The target was a PIN domain-containing protein from Streptosporangiaceae, possibly a single domain of it, with the sequence: MTLPPLILDTGILTELGRGDLNLMEMIARWDEQGQPMVISAVAIAAASRDYGSKDSADLLLGITTMDQITVAGLREAEHGVVLASALNQTGLDWGDAHVAALADTSVCPILTLDGSQWTQAARAFDEPLHIIEIADPPDH

The starting binder was a 115-residue nanobody (VHH), numbered sequentially along its chain: QVQLQESGGGLVQPGGSLRLSCAASGSISGFLFMGWYRQPPGKQREWVATIFRNGIIAYADSVKGRFAISRDNAKNTVYLQMNDLKPEDTAVYYCNAKDNLDASWGQGTQVTVSS

A model of the two together, with the target as the first chain:
């Protein structure tokens, strides 16, 4: 059975590289269960700028090699134009603007730790983006 | 809750080797991942290496090519083989595991690299 892909936003990537054990468990379990996941290469760059440590980026890069994770880059010239449009429409930083562009193009939901940051941006497109917020357990 | 205990630390000269062990009080075959962290004197704890049950291994750039993480499910133990040790590797080393809502951490083992 093939599950629809989930696109991870920049906030999730930031916490994965910081070693959030609950998120690492969730991602690893989804990978074993065959849940497809998409990560924006631009969002990796955005999260990596926030770490202040090269080691956090290395952890994130290791996680992205999981079988069910696809890293989506800017491989064609059109991808750059679509990203620019998403930047203009949403006002988001580059990482989440690319996440928005991927979600709009693929009609796949965006996974986030903070749905409030998507409230306005998700409505910037002709078809509203589908946002799935996950909450951390009280005792991670 | 599974308990973890590190061992194998000690004093070693630069260029030397040590093998750290992290023994679990129960089966480790169900852990989705296990990892090593270290806390250098006067600094924050930093990540060193993680091994996932699916076979993926990630290393901090500062230890790539010198350290190797491995697991032995029959012995319920995770290892960190540390080669070509440098004074910068001086730290208390901790292991962890996660397979439920709570993470498990060991008490730490001291590694000192000095000439």
């Amino acid at each position: 059975m093939t599950l629809p892909p989930l696109i991870l936003d920049t906030g999730i990537l930031t916490e994965l590289g910081r070693g959030d054990l609950n998120l690492m468990e969730m991602i690893a379990r989804w990978d074993e269960q065959g849940q497809p996941m998409v990560i924006s290469a631009v969002a990796i760059a955005a999260a990596s700028r926030d770490y202040g440590s090269k080691d956090s980026a290395d952890l994130l890069l290791g996680i992205t090699t999981m079988d069910q994770i696809t890293v989506a880059g800017l491989r064609e010239a059109e991808h750059g134009v679509v990203l620019a449009s998403a930047l203009n429409q949403t006002g988001l930083d580059w990482g989440d603007a690319h996440v928005a562009a991927l979600a709009d193009t693929s009609v796949c939901p965006i996974l986030t730790l903070d749905g409030s940051q998507w409230t306005q941006a998700a409505r910037a497109f002709d078809e509203p983006l589908h946002i799935i917020e996950i909450a951390d357990p009280p005792d991670h | 809750q599974v308990q973890l205990q590190e061992s194998g630390g000690g004093l070693v000269q630069p260029g030397g080797s040590l093998r750290l062990s992290c023994a679990a009080s129960g089966s480790i075959s169900g852990f989705l991942f296990m990892g090593w962290y270290r806390q250098p004197p006067g600094k924050q704890r930093e990540w060193v290496a993680t091994i996932f049950r699916n076979g993926i291994i990630a290393y901090a750039d500062s230890v790539k090519g010198r350290f190797a993480i491995s697991r032995d499910n029959a012995k319920n133990t995770v290892y960190l083989q540390m080669n070509d040790l440098k004074p910068e590797d001086t730290a208390v080393y901790y292991c962890n595991a996660k397979d439920n809502l709570d993470a498990s951490w060991g008490q730490g083992t001291q590694v000192t690299v000095s000439s």

The site was largely helical and mixed hydrophobic residues (L21, M24, A28, L59, M66) with acidic ones (E25, D31, E32, D55, D58). Binder L32 and F33 in CDR1 lay along the target stretch from L21 to E32, while F52 and I56 in CDR2 met target M66. Framework W47 rested on target L59, and K98 in CDR3 formed a salt bridge with target E25. No binding was measured; every structure and effect described here was predicted.

For the first mutant, N96D/L101F, the prediction was far poorer binding than for the starting design. Both CDR3 positions had only grazed the target, N96 at L21 and L101 at H140. The mutant could not be placed reliably, and such marginal contacts did not explain the loss.

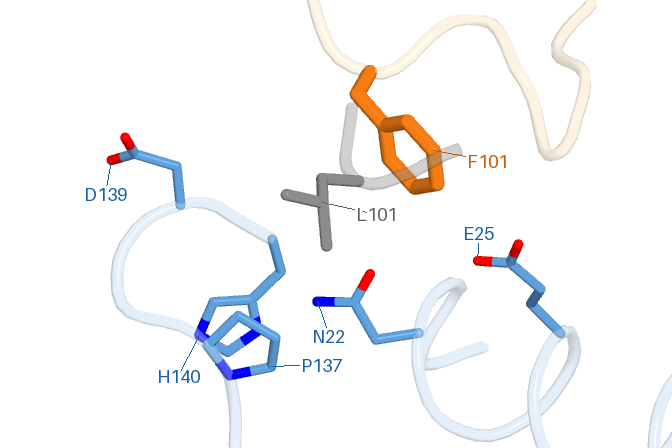
L101F on the starting pose near target N22, E25, D139 and H140, with the old side chain gray, the new one orange and target residues blue. In every panel, a dashed line is a polar contact in that particular model; only those that persist from model to model count as bonds in the text.

Introduced into the starting design, F33D/Y59W severely impaired predicted binding. Binder F33 had packed against target L21, M24 and E25, whereas Y59 in CDR2 only brushed target D58. No dependable pose emerged. Exchanging a ring for a carboxylate beside hydrophobic and acidic residues was the likelier cause, although the substitutions were not separated.

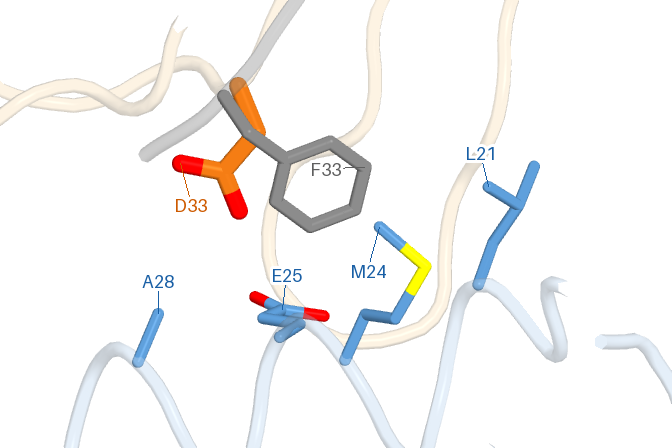
F33D on the starting pose, with target L21, M24, E25 and A28.

Against the target, L32K/I56Y was predicted to perform better than the starting design. Binder K32 kept the leucine's contacts with target A28 and E32 and added a salt bridge to D31, plausibly because lysine offers both an aliphatic stem and a positive tip. Binder Y56 lay on target L61 and G62, where isoleucine had met M66. The pose shifted: binder R53 lost its bridge to target E32, while framework Y37 reached target L21 and framework E46 paired with target K54. Both substitutions were carried into the running best.

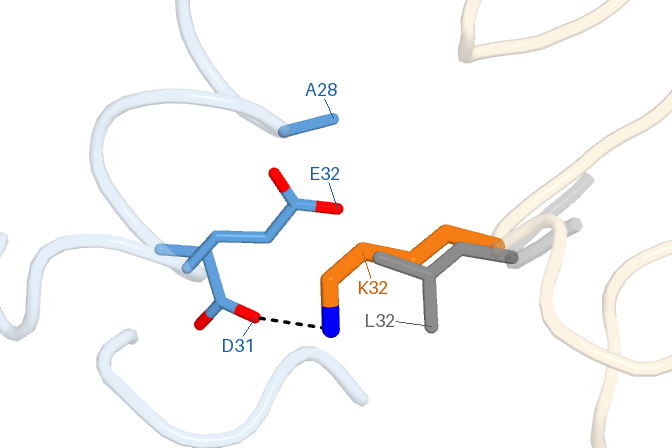
L32K in the new pose, with target A28, D31 and E32.

Modelled binding by F31M/L101K trailed that of the running best. Binder position 31 had no persistent contact with either side chain, and K101 gave up the leucine's packing on target R29. The framework contacts of Y37 and E46 also disappeared, suggesting a wider disturbance of the fit.

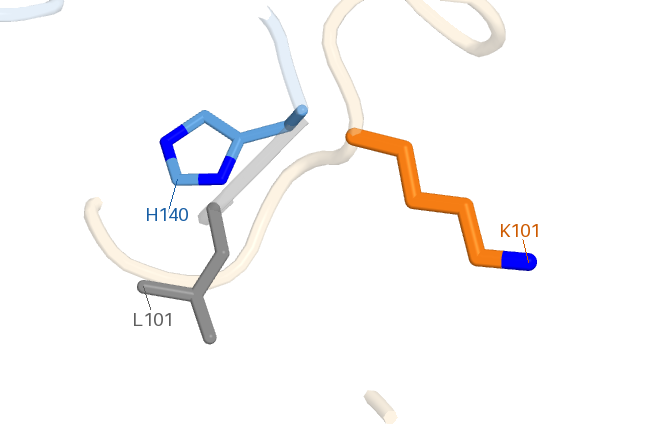
L101K in the mutant's pose, with target H140.

Carrying A58Q/D99L, the binder was greatly impaired in predicted binding. A58 in CDR2 had sat against target D58 and L59, and D99 in CDR3 near the like charge of target E32. No credible complex resulted. Removing that repulsion might have helped, so crowding by the larger glutamine seemed the more plausible fault.

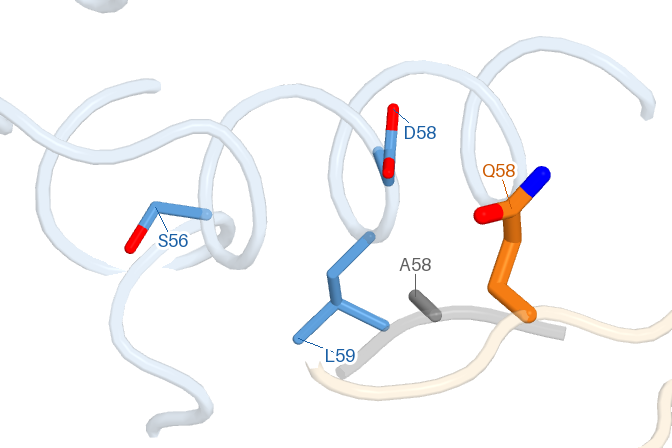
A58Q with target S56, D58 and L59.

Given Y56S/D99G, the binder was expected to fall short of the running best. Serine lost the tyrosine's contacts with target L61 and G62, and binder N54 lost a hydrogen bond to target T65. Binder G99 removed the charge near target E32, but any relief apparently did not make up for the missing ring.

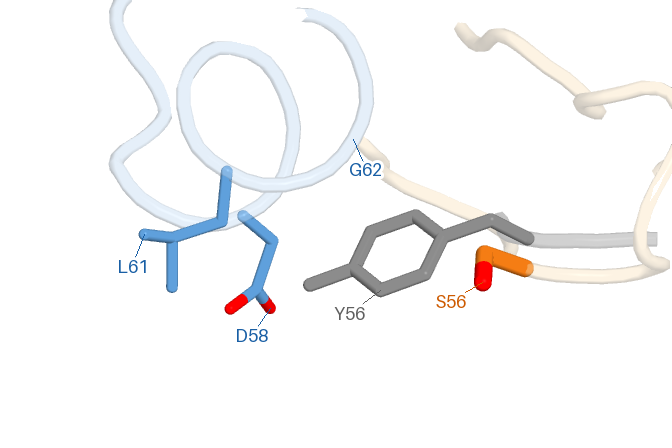
Y56S with target D58, L61 and G62.

The prediction for K32Q/L101Y was essentially unaffected binding. Binder Q32 still packed on target A28 and E32, replacing the salt bridge to D31 with a hydrogen bond, while Y101 only skimmed target R29. A long, neutral hydrogen-bond donor therefore seemed acceptable at position 32, but the running best was retained.

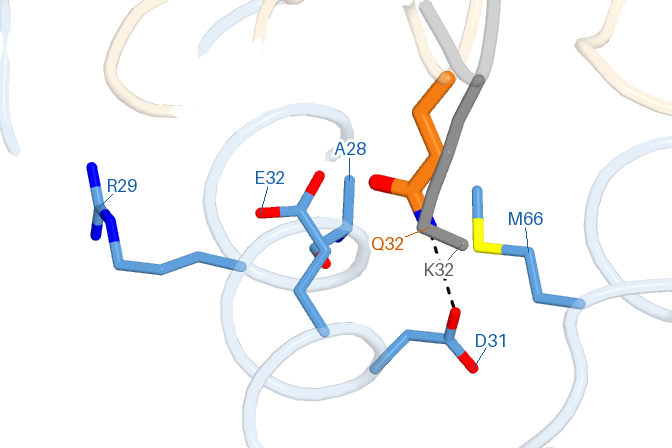
K32Q with target A28, R29, D31, E32 and M66.

Swapped into the running best, D99T/L101K did not appreciably alter computed binding. Threonine removed the acid near target E32, lysine gave up the packing on target R29, and neither made a lasting contact. A gain and a loss may have cancelled, and neither substitution was kept.

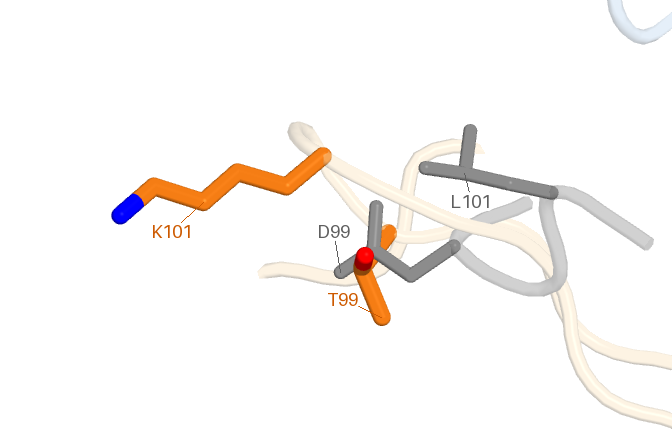
D99T/L101K in the mutant's pose, with no target residue close enough to be drawn.

The K98Q/N100G/D102E mutant was predicted to perform far better than the running best. Binder K98 had by then been packing on target A28 and bridging to E32; glutamine lay against E25 instead. Binder G100 lightly touched target A28, R29 and E32, whereas the asparagine had grazed E25, and position 102 remained without steady contact. The backbone of binder L101 gained a hydrogen bond to target R29, and binder F33 exchanged target L21 for M66. Glycine may have let CDR3 settle against the helix, although no substitution could be credited alone. All three were carried forward.

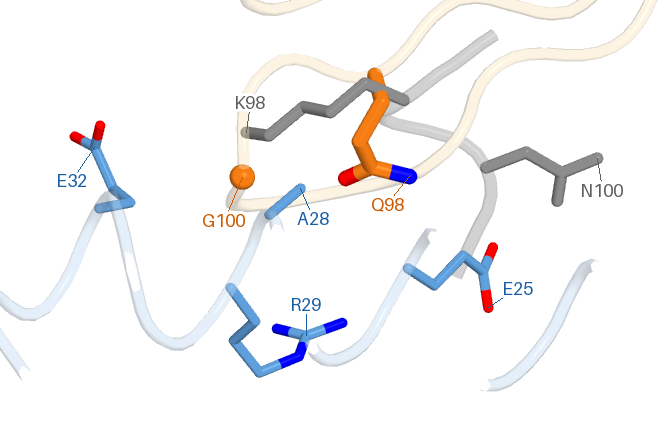
K98Q and N100G with target E25, A28, R29 and E32.

Predicted binding by Q98F/G100N lagged far behind that of the running best. Binder F98 spread over target E25, A28, R29 and E32, and N100 made a backbone hydrogen bond to E32. However, binder K32 lost a salt bridge it had acquired with target E32, and binder D99 again approached that acid. The added bulk probably disrupted the charge pairing.

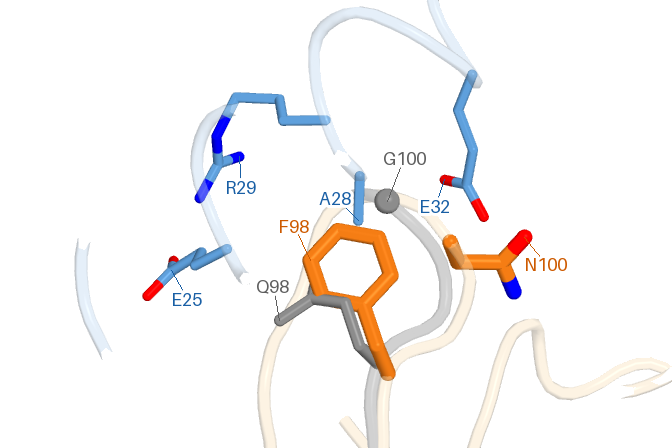
Q98F and G100N with target E25, A28, R29 and E32.

Carrying D99S/L101K, the binder improved in predicted binding. Like the aspartate, S99 scarcely touched target E32, but it brought no negative charge. Binder K101 formed a salt bridge with that glutamate, while the leucine's backbone bond to target R29 was lost. Lysine here had found no steady partner in earlier mutants, so its usefulness probably depended on the remodelled CDR3. This mutant became the running best.

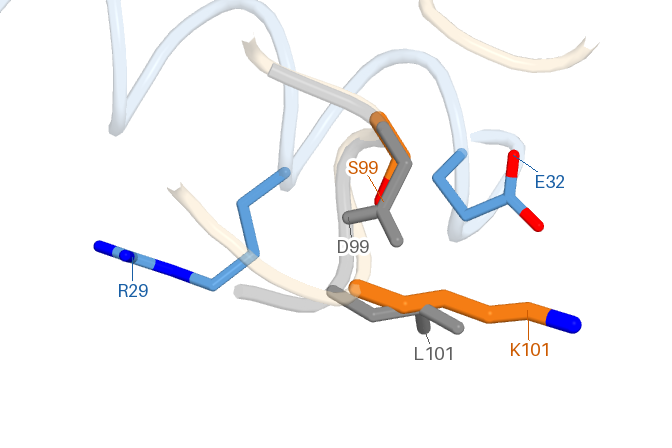
D99S and L101K with target R29 and E32.

Given Y56N/A58I, the binder was expected to fall far short of the running best. Binder Y56 had covered target G62, and binder A58 had fitted against target D58 and L59. The mutant had no trustworthy pose. Glycine leaves a flat patch of helix suited to a ring, and the alanine probably had little spare room, so either substitution could have been responsible.

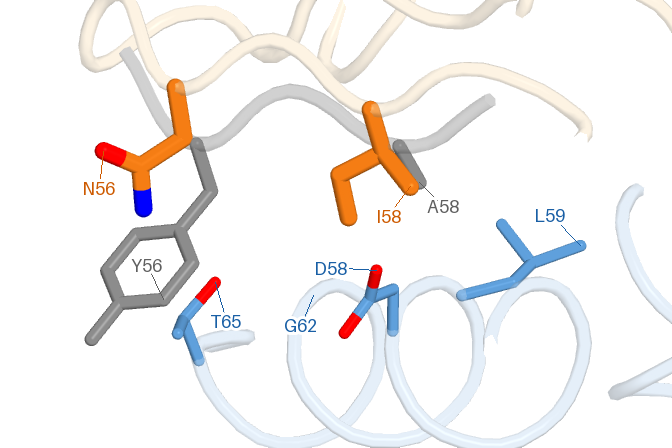
Y56N and A58I with target D58, L59, G62 and T65.

For S99K/G100W, the prediction was much poorer binding. Binder K99 found no stable partner despite the acidic surface, and W100 packed on target E32 and Q33. Binder K101 lost its packing on target E32, and binder K32 and F52 both left target M66, as though the indole had pushed the loops away.

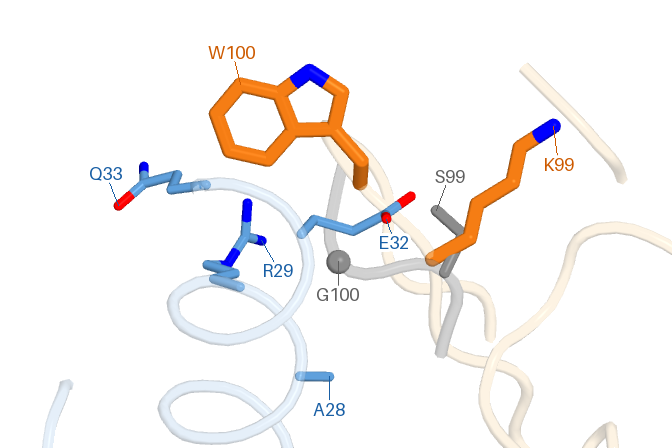
S99K and G100W with target A28, R29, E32 and Q33.

Placed in the running best, F33I/F52H/Q98N sharply reduced predicted binding. Binder F33 had contacted target M24, A28 and M66, binder F52 had covered target L59, G62, I63 and M66, and Q98 had rested on target E25. No convincing pose was obtained. A smaller isoleucine and a more polar histidine probably filled this hydrophobic surface poorly, though shortening the glutamine may have contributed.

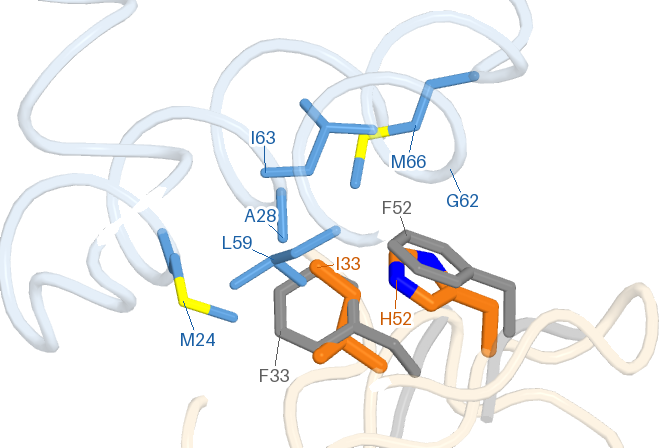
F33I and F52H with target M24, A28, L59, G62, I63 and M66.

Against the target, Y56M/G100A was predicted to perform far worse than the running best. Methionine preserved the contact with target G62, and alanine packed on target E32. Yet binder K32 lost its packing on target D31 and M66, and binder F33 left target A28. Even a methyl group at position 100 may have displaced neighbouring CDR1, although the missing ring at 56 remained an alternative explanation.

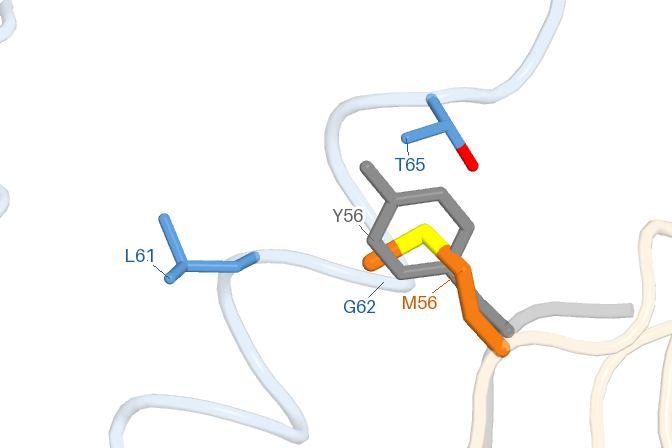
Y56M with target L61, G62 and T65.

Computed binding by Y59R/S99R trailed that of the running best. Binder R59 gained a backbone hydrogen bond to target S56, where tyrosine had merely brushed D55, and R99 stayed at the fringe of target E32. Binder K101 lost its salt bridge to that glutamate, which perhaps outweighed the hydrogen bonds gained nearby by framework D61 and S62.

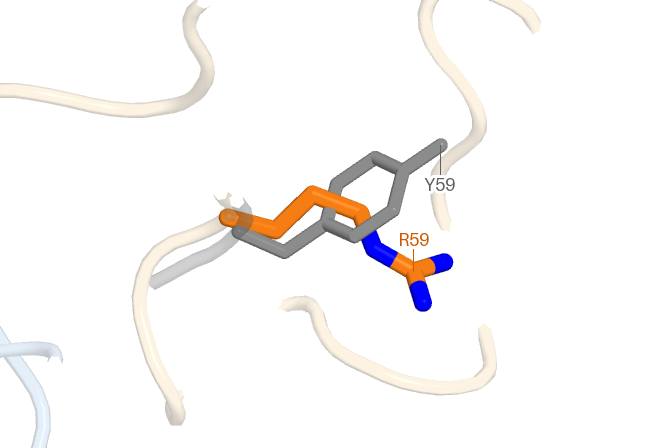
Y59R, with no target residue close enough to be drawn.

With Q98R/G100L/K101N, the binder was severely impaired in predicted binding. Binder R98 bridged to target E32 but also approached the positive target R29. Binder L100 packed on target E32, and N101 offered a backbone hydrogen bond in place of the lysine's salt bridge. Binder K32 lost its own bridge to that glutamate and F33 left target A28, again suggesting that a bulkier CDR3 unsettled CDR1.

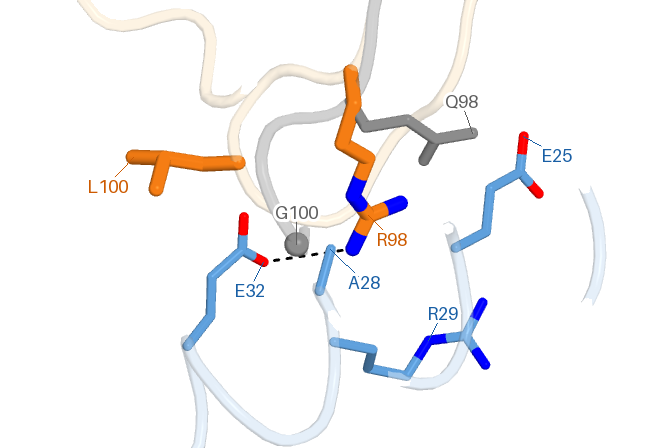
Q98R and G100L with target E25, A28, R29 and E32.

Given F52I/N54S/A58Q, the binder was expected to fall far below the running best. These substitutions removed the ring over target L59, I63 and M66, shortened the side chain hydrogen-bonded to target T65, and enlarged the alanine beside target D58. The complex could not be modelled with confidence, as with the earlier replacements at binder positions 52 and 58.

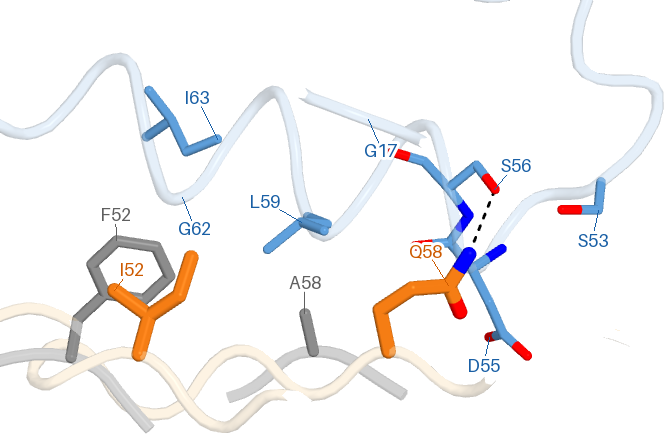
F52I and A58Q with target S53, D55, S56, L59, G62 and I63.

The best design overall carried L32K/I56Y/K98Q/D99S/N100G/L101K/D102E. It had a confidently modelled interface and was predicted to bind far better than the starting design. Its sequence was: QVQLQESGGGLVQPGGSLRLSCAASGSISGFKFMGWYRQPPGKQREWVATIFRNGYIAYADSVKGRFAISRDNAKNTVYLQMNDLKPEDTAVYYCNAQSGKEASWGQGTQVTVSS

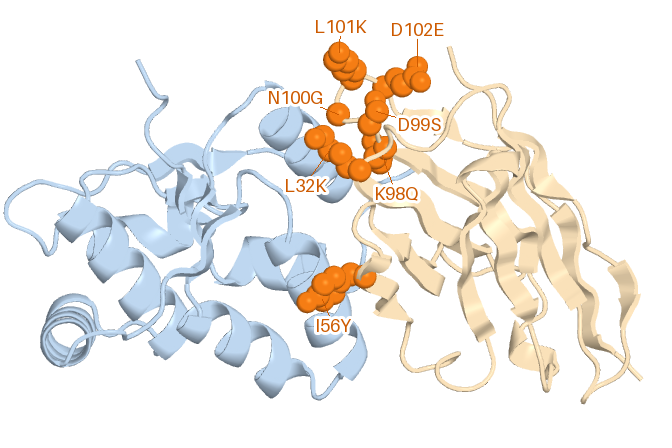
The final complex, with the target pale blue, the binder pale orange and the side chains that differ from the start as orange spheres.

Because substitutions were always combined, the preferences at individual positions remained inferences. The predictions favored aromatic rings at binder positions 33 and 52, over the hydrophobic surface around target M24, L59, I63 and M66, and a tyrosine at 56 over target G62. They favored a small residue at binder position 58, with N54 hydrogen-bonded to target T65. The framework also contributed through residues that were never varied: Y37, R45 and W105 met target L21, W47 lay on target L59, and R45 and K64 paired with target D139 and D58, respectively.

At the acidic patch of target D31 and E32, the predictions favored lysine at binder position 32, where glutamine was tolerated in an earlier background. They also favored a CDR3 with glutamine at 98, a small neutral residue at 99, glycine at 100 and, in that setting, lysine at 101. Positive charge appeared useful only where it could reach an acid without displacing another pairing. The changes to avoid were removing the rings at 33, 52 or 56, enlarging A58, and adding bulk at 98 or 100, where new local contacts repeatedly came with the loss of established ones.